# Changes to a minibinder against a Rossellomorea DUF1033 protein

The target is a DUF1033 family protein from Rossellomorea.

Target sequence: MEKRWRVVSTKSDAEPWWFFDGWEKDIMEEWTFKDKHDAIEKYIKDIQSFQEKFPHKKMKKYHSIAFWDKREVAFCEACDDDLQVYHGLILFEDDKPMVIIDDSETAYKIDESMKTNR

Starting minibinder sequence: SREERIREAVRGQRPELIRLAARRILELEGEEEISEEELTAEIEMVFTEEIEEKIARKLLEPGVSISEVERLVMKLVKKALRERRQ

The two are predicted to dock like this:
Amino acid sequence: MEKRWRVVSTKSDAEPWWFFDGWEKDIMEEWTFKDKHDAIEKYIKDIQSFQEKFPHKKMKKYHSIAFWDKREVAFCEACDDDLQVYHGLILFEDDKPMVIIDDSETAYKIDESMKTNR
Amino acid sequence: SREERIREAVRGQRPELIRLAARRILELEGEEEISEEELTAEIEMVFTEEIEEKIARKLLEPGVSISEVERLVMKLVKKALRERRQ
């Protein structure tokens, strides 16, 4: 069976690393690659593109990233309040978040891309 | 009443809900060196009766899943922590 890498973007009131049940309904775009390097290049390009659109970002578990604009909120009736809307980026190896922490070259490239837009 | 029993159940599970929230936050968002014990204490300070009531109200919804309740708990806790830290 041939391994695949996926670059996934989401739009949600939760950051991408939470993976609450049903999170797949929040997927906006998904790109599938047979080559790990191509997926990483796409991921870095998407990071750069999102940094141009959104003034705020944070990267946490899985080197997944949440981008946001404080003005973009969604009302949560159960919370009786607005919640921040997050635009997420996640890199998958097959059906699991890619384990980037063990790949120092990839981790370095991603960390460097996060520094380029302040 | 059913509402009262659910409120009592939420109150009885309060320590477990707080510990689980602390563990999930540390697992997924652990940016600073804070212990589970320290974060649990911080969550304890903001886990008000208002939060308990919102959780209980969610549990009254027909067909609600455990995952939907977990999502609400995490949203409420994260918001309360952010507001306290301001």

All structures and outcomes here are computed predictions, and none has been tested at the bench.

(1) The first mutant combines Leu28→Ile in the binder's helix 1 with Lys54→Leu in helix 3, and predicted affinity rises. Ile28 stays against target Trp17 and Trp18 and adds a backbone hydrogen bond to target Lys60, while binder Ile25 comes onto Trp18. Leu54 gives up the lysine's hydrogen bond to the backbone of target Cys79 but still rests on that residue, plausibly a good neighbour for a nonpolar side chain. Either change could be responsible. Both are kept in the template, the best design so far, on which each new mutant is built.

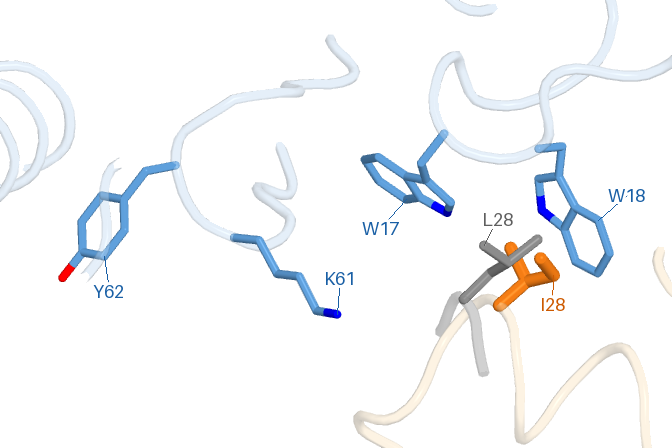
Leu28→Ile, with the old side chain in gray, the new one in orange, and target Trp17, Trp18, Lys61 and Tyr62 in blue. Throughout, dashed lines are the polar contacts of just the one model drawn; only those that persist from model to model count as bonds in the text.

(2) Leu54→Ser with Glu83→Thr is predicted to diminish binding sharply. Ser54 hydrogen bonds to the backbone of target Ala78 but no longer covers Cys79. In helix 4, Thr83 removes a negative charge near target Asp81 and makes no lasting contact itself. Since relieving that repulsion should do little harm, the lost packing at 54 is the likelier cause, though the pair leaves this open.

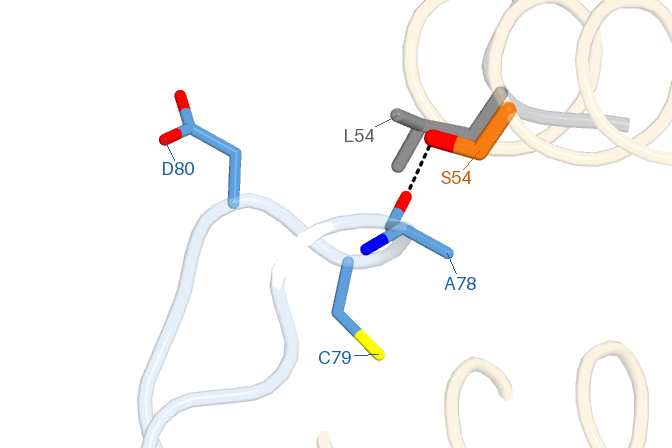
Leu54→Ser beside target Ala78, Cys79 and Asp80.

(3) With Leu76→Phe and Lys78→Phe, both in helix 4, predicted affinity falls steeply. The rings retain the old packing partners, target Cys79 and Trp18 respectively, but the salt bridge from Lys78 to target Glu15 is gone. The binder also shifts on the target, and its Glu29 loses a hydrogen bond to Trp18. The two bulky rings together may be more than this face can accommodate.

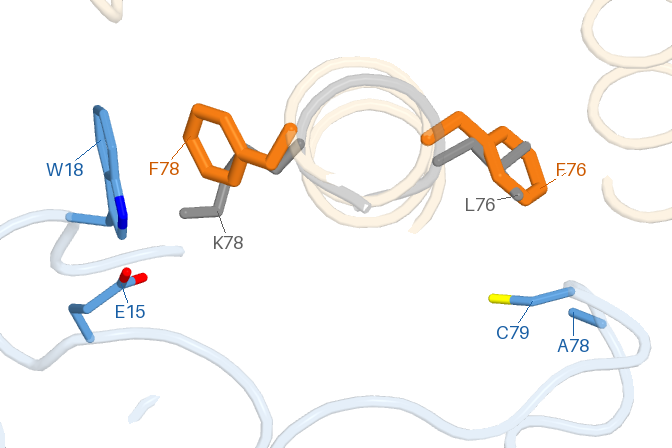
Leu76→Phe and Lys78→Phe with target Glu15, Trp18, Ala78 and Cys79.

(4) Met74→Phe, in helix 4, lowers predicted affinity. Phenylalanine lies against target Trp18 and Phe20 just as methionine does, but binder Ile28 loses its backbone hydrogen bond to target Lys60. An aromatic surface does not always prefer an aromatic partner: flexible methionine probably moulds itself to these two rings better than a third, rigid ring can.

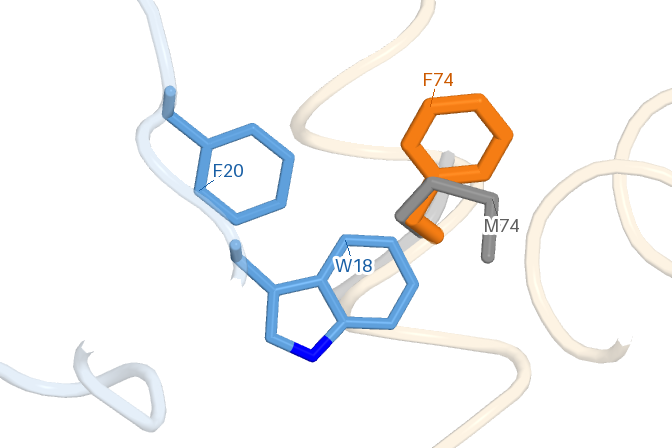
Met74→Phe next to target Trp18 and Phe20.

(5) Glu29→Arg reverses a charge in helix 1, and predicted affinity falls. Although the glutamate sits near the like charge of target Glu15, it hydrogen bonds to target Trp17 and Trp18, leans on Trp18, pairs with Lys58 and makes a backbone hydrogen bond to Lys60. Arginine holds none of these. New contacts from binder Arg24 to target Trp18 and Phe20 apparently cannot replace that network.

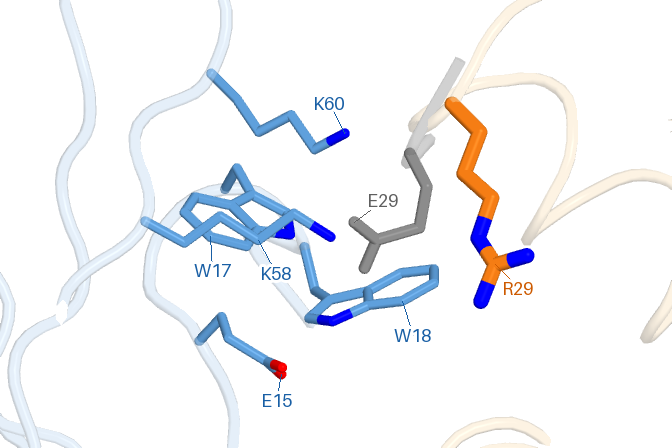
Glu29→Arg among target Glu15, Trp17, Trp18, Lys58 and Lys60.

(6) Glu31→Asp, in the loop after helix 1, leaves predicted affinity about where it was. Aspartate is one methylene shorter and drops the salt bridge to target Lys58, and the backbone hydrogen bond from binder Ile28 to target Lys60 also goes. Neither seems worth much, as is common for polar contacts that compete with water. The template keeps Glu31.

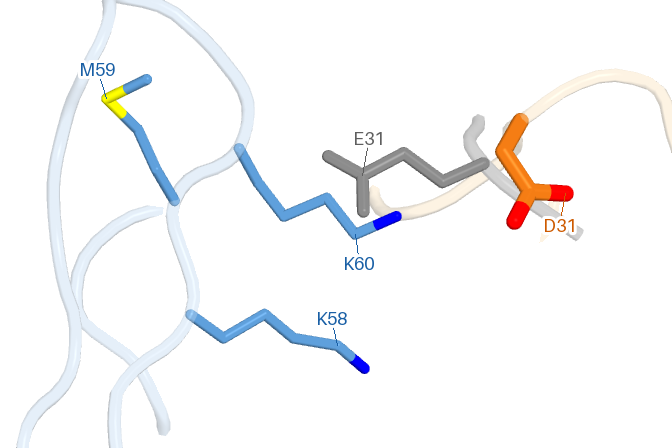
Glu31→Asp near target Lys58, Met59 and Lys60.

(7) Arg57→Lys, in helix 3, makes no appreciable difference to predicted binding. Neither side chain has a persistent contact with the target, and the positive charge is conserved, so the interface presumably has little to respond to. The change is not carried forward.

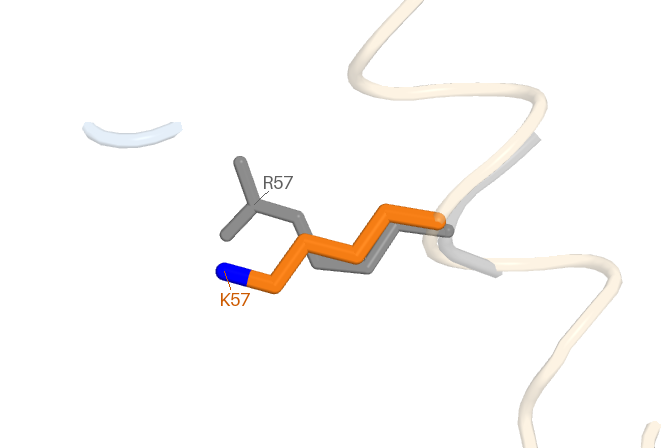
Arg57→Lys, with no target residue near enough to be drawn.

(8) Pairing Glu31→Asp with Leu76→Asp brings a large fall in predicted affinity. Asp31 gives up target Lys58 and only grazes Lys60, but this change was neutral alone, which points to position 76. There a carboxylate replaces the leucine against target Cys79 and lies close to target Asp81, while binder Leu54 loses its own hold on Cys79. The likely costs are charge repulsion and stripping water from an acid at a nonpolar contact.

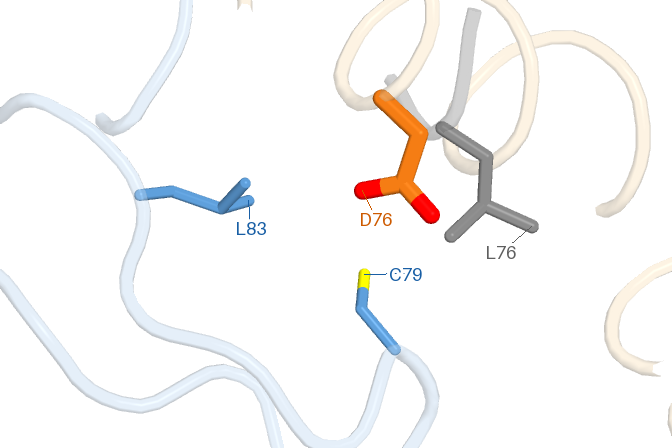
Leu76→Asp beside target Cys79 and Leu83.

(9) Lys79→Phe and Glu83→Leu, toward the end of helix 4, are together predicted to diminish binding greatly. Lys79 does two jobs, lying along target Asp81 and Leu83 and forming a salt bridge with Asp81. Phenylalanine preserves only the packing, and Leu83 finds no stable partner. Binder Ile25 also comes off target Trp18. This acidic stretch of the target probably favours a positive charge, although the two changes are not separated.

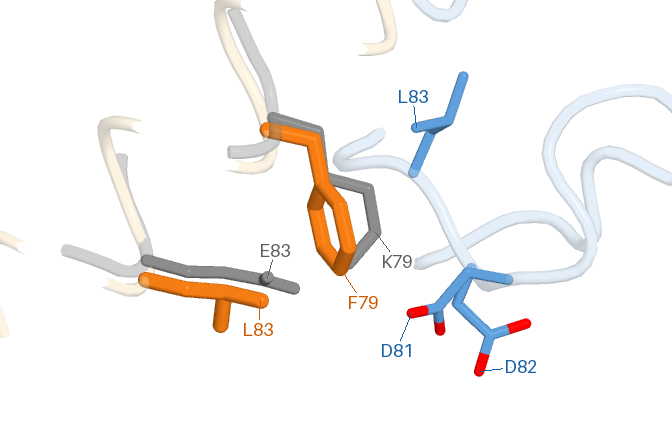
Lys79→Phe and Glu83→Leu with target Asp81, Asp82 and Leu83.

(10) For Ile28→Asp with Leu72→Gln, predicted affinity drops sharply. In the template, Ile28 sits on target Trp17 and Trp18, and Leu72, in helix 4, on target Ala78 and Cys79. The mutant cannot be placed reliably on the target, so its contacts are unknown. Making two hydrophobic contacts polar at once could explain the loss, but the share of each cannot be assigned.

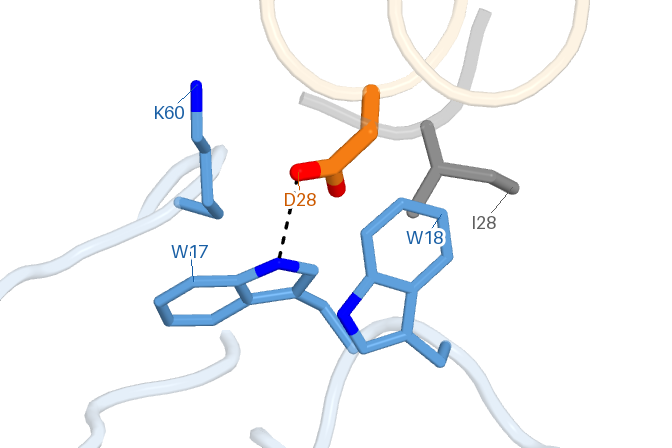
Ile28→Asp with target Trp17, Trp18 and Lys60.

(11) Ile25→Arg, in helix 1, is predicted to diminish binding severely. Isoleucine rests on target Trp18, whereas arginine hardly reaches it, and binder Lys78 loses its packing on the same residue. A new salt bridge from binder Arg71 to target Asp13 does not compensate. This single change suggests that keeping Trp18 covered with nonpolar atoms matters a great deal.

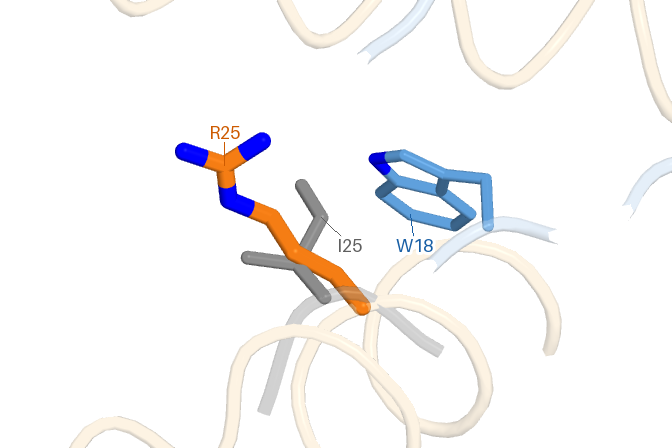
Ile25→Arg next to target Trp18.

(12) Lys78→Leu is predicted to boost binding. Leucine forfeits the salt bridge to target Glu15 but stays on Trp18. Nearby, binder Arg24 gains contacts with target Phe20 and the Trp18 backbone, while binder Glu29 loses its hydrogen bond to Trp18. Leucine probably covers the indole without the cost of partly burying a charge. Phenylalanine here accompanied a steep fall in mutant 3, so either shape matters or the fault there lay with Phe76. This mutant becomes the template.

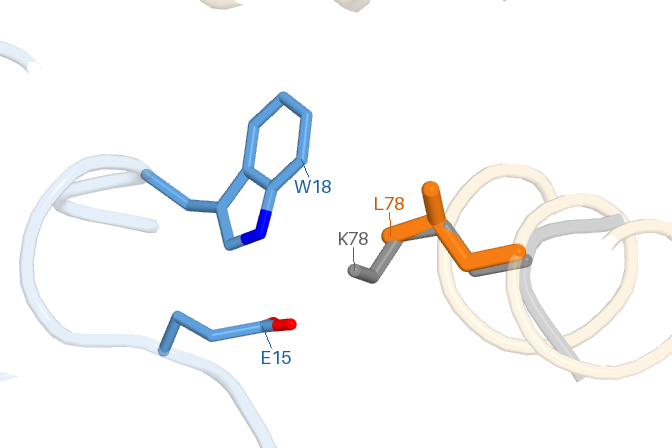
Lys78→Leu beside target Glu15 and Trp18.

(13) When Ser67→Arg is combined with Leu72→Tyr, predicted affinity falls a long way. Ser67, early in helix 4, sits against target Asp21 and hydrogen bonds to it, and Leu72 fits against target Ala78 and Cys79. No trustworthy model of the mutant complex emerges. Both replacements are larger, so crowding is a reasonable guess, but there are no new contacts to check it against.

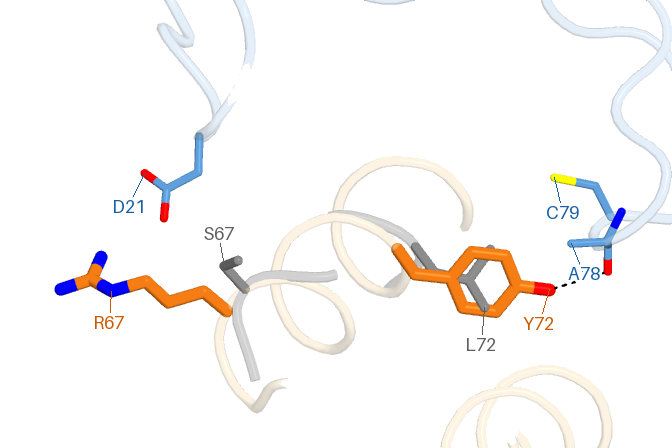
Ser67→Arg and Leu72→Tyr with target Asp21, Ala78 and Cys79.

(14) With Ile51→Lys in helix 3 and Arg71→Ile in helix 4, predicted affinity rises. Position 51 has no regular contact with the target before or after. Ile71 loses the arginine's hydrogen bond to the backbone of target Asp21 but remains on Phe20, and binder Glu29 gains a hydrogen bond to target Trp17 and packing on Trp18. A compact hydrophobe on Phe20 is the more obvious explanation, though an indirect effect of Lys51 cannot be excluded. Both changes enter the template.

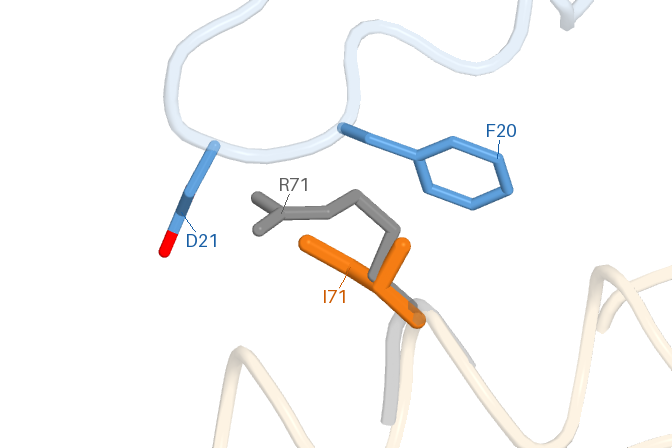
Arg71→Ile next to target Phe20 and Asp21.

(15) Glu29→Lys together with Lys75→Val is predicted to diminish binding. Lys29 merely brushes target Lys60, abandoning the glutamate's contacts with Trp17 and Trp18. In helix 4, Lys75 stretches across target Asp13, Phe20 and Leu83 and forms a salt bridge with Asp13, whereas the short valine reaches only Leu83. Both losses may contribute, and the first echoes the arginine in mutant 5.

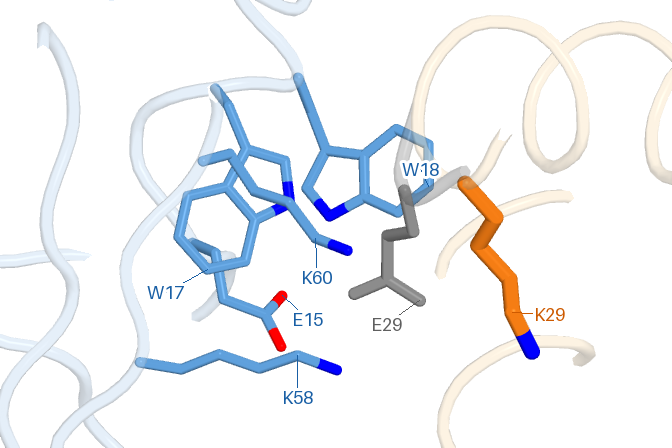
Glu29→Lys among target Glu15, Trp17, Trp18, Lys58 and Lys60.

(16) The mutant carrying Ile28→Glu and Ala80→Leu has lower predicted affinity than the template. Glu28 still touches target Trp18 and makes a backbone hydrogen bond to Lys60, but it lets go of Trp17, and binder Glu29 loses its own backbone bond to Lys60. Position 80, in helix 4, does not engage the target with either side chain. As in mutant 10, an acid at 28 looks a poor match for the tryptophans, though neither mutant tests it alone.

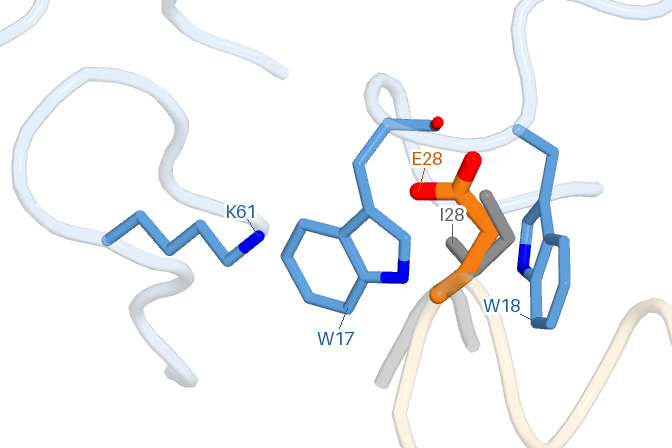
Ile28→Glu beside target Trp17, Trp18 and Lys61.

(17) Glu31→Asp with Glu83→Ala leaves predicted binding essentially unchanged. In this template Glu31 only skims target Lys60, and aspartate loses even that. Ala83 removes the like charge near target Asp81 without evident benefit, so the template stands. The tolerance at 83 suggests that the large falls in mutants 2 and 9 owe more to the changes at 54 and 79.

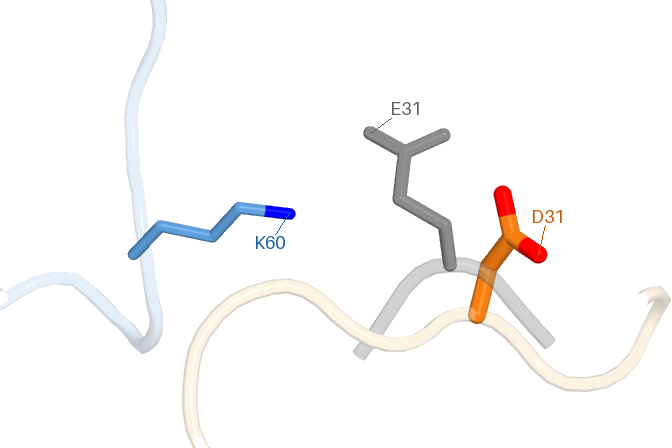
Glu31→Asp near target Lys60.

(18) Glu31→Asp, now made alone on the current template, leaves predicted affinity about level. The glancing contact with target Lys60 disappears, apparently at no cost. Read alongside mutant 17, this implies that Glu83→Ala is also close to neutral. Glu31 is retained.

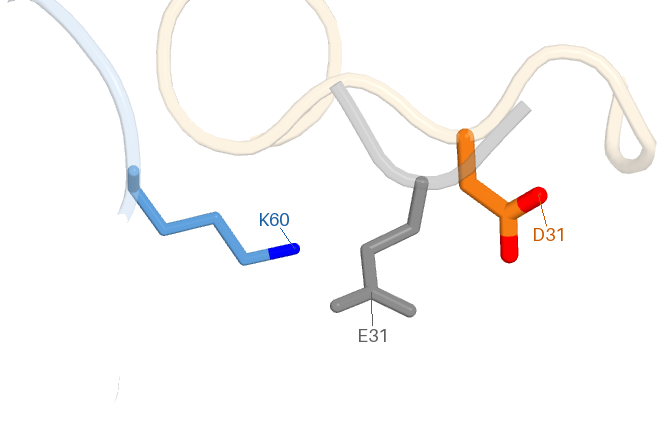
Glu31→Asp, shown with target Lys60.

The best design overall is mutant 14, which carries Leu28→Ile, Ile51→Lys, Lys54→Leu, Arg71→Ile and Lys78→Leu. Its predicted affinity is far above that of the starting design, and its interface is modelled with confidence.

Final sequence: SREERIREAVRGQRPELIRLAARRILEIEGEEEISEEELTAEIEMVFTEEKEELIARKLLEPGVSISEVEILVMKLVLKALRERRQ

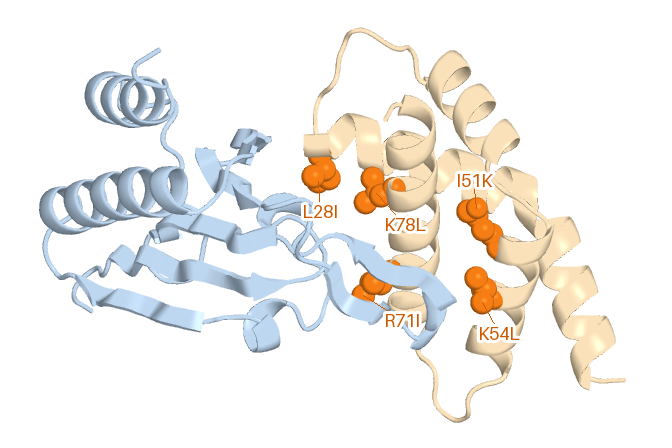
The whole final complex, with the target in pale blue, the binder in pale orange and the side chains that differ from the start as orange spheres.

The predictions favour a binder that covers the target's aromatic patch, Trp17, Trp18 and Phe20, with medium-sized nonpolar side chains: isoleucine at binder positions 25, 28 and 71, methionine at 74 and leucine at 78. A second patch around target Ala78 and Cys79 is met by binder leucines at 54, 72 and 76, though the evidence for these comes from paired changes. Every improved mutant replaces a lysine or arginine already lying on one of these patches with leucine or isoleucine, even at the price of a hydrogen bond or salt bridge.

The charged residues that seem worth keeping both pack and make polar bonds. Binder Glu29 does so with the target's tryptophans and Lys60, while binder Lys75 and Lys79 rest on target Leu83 and pair with Asp13 and Asp81 respectively. A small hydrogen-bonding residue at 67 may likewise suit target Asp21. Binder positions 31, 57 and 83 tolerate aspartate, lysine and alanine respectively.

The predictions argue against arginine at 25, a positive charge at 29, phenylalanine at 74 and aspartate at 76. Less certainly, since the changes came in pairs, they also disfavour acids at 28, serine at 54, polar or bulky residues at 72, aromatic rings at both 76 and 78, and giving up the lysines at 75 and 79.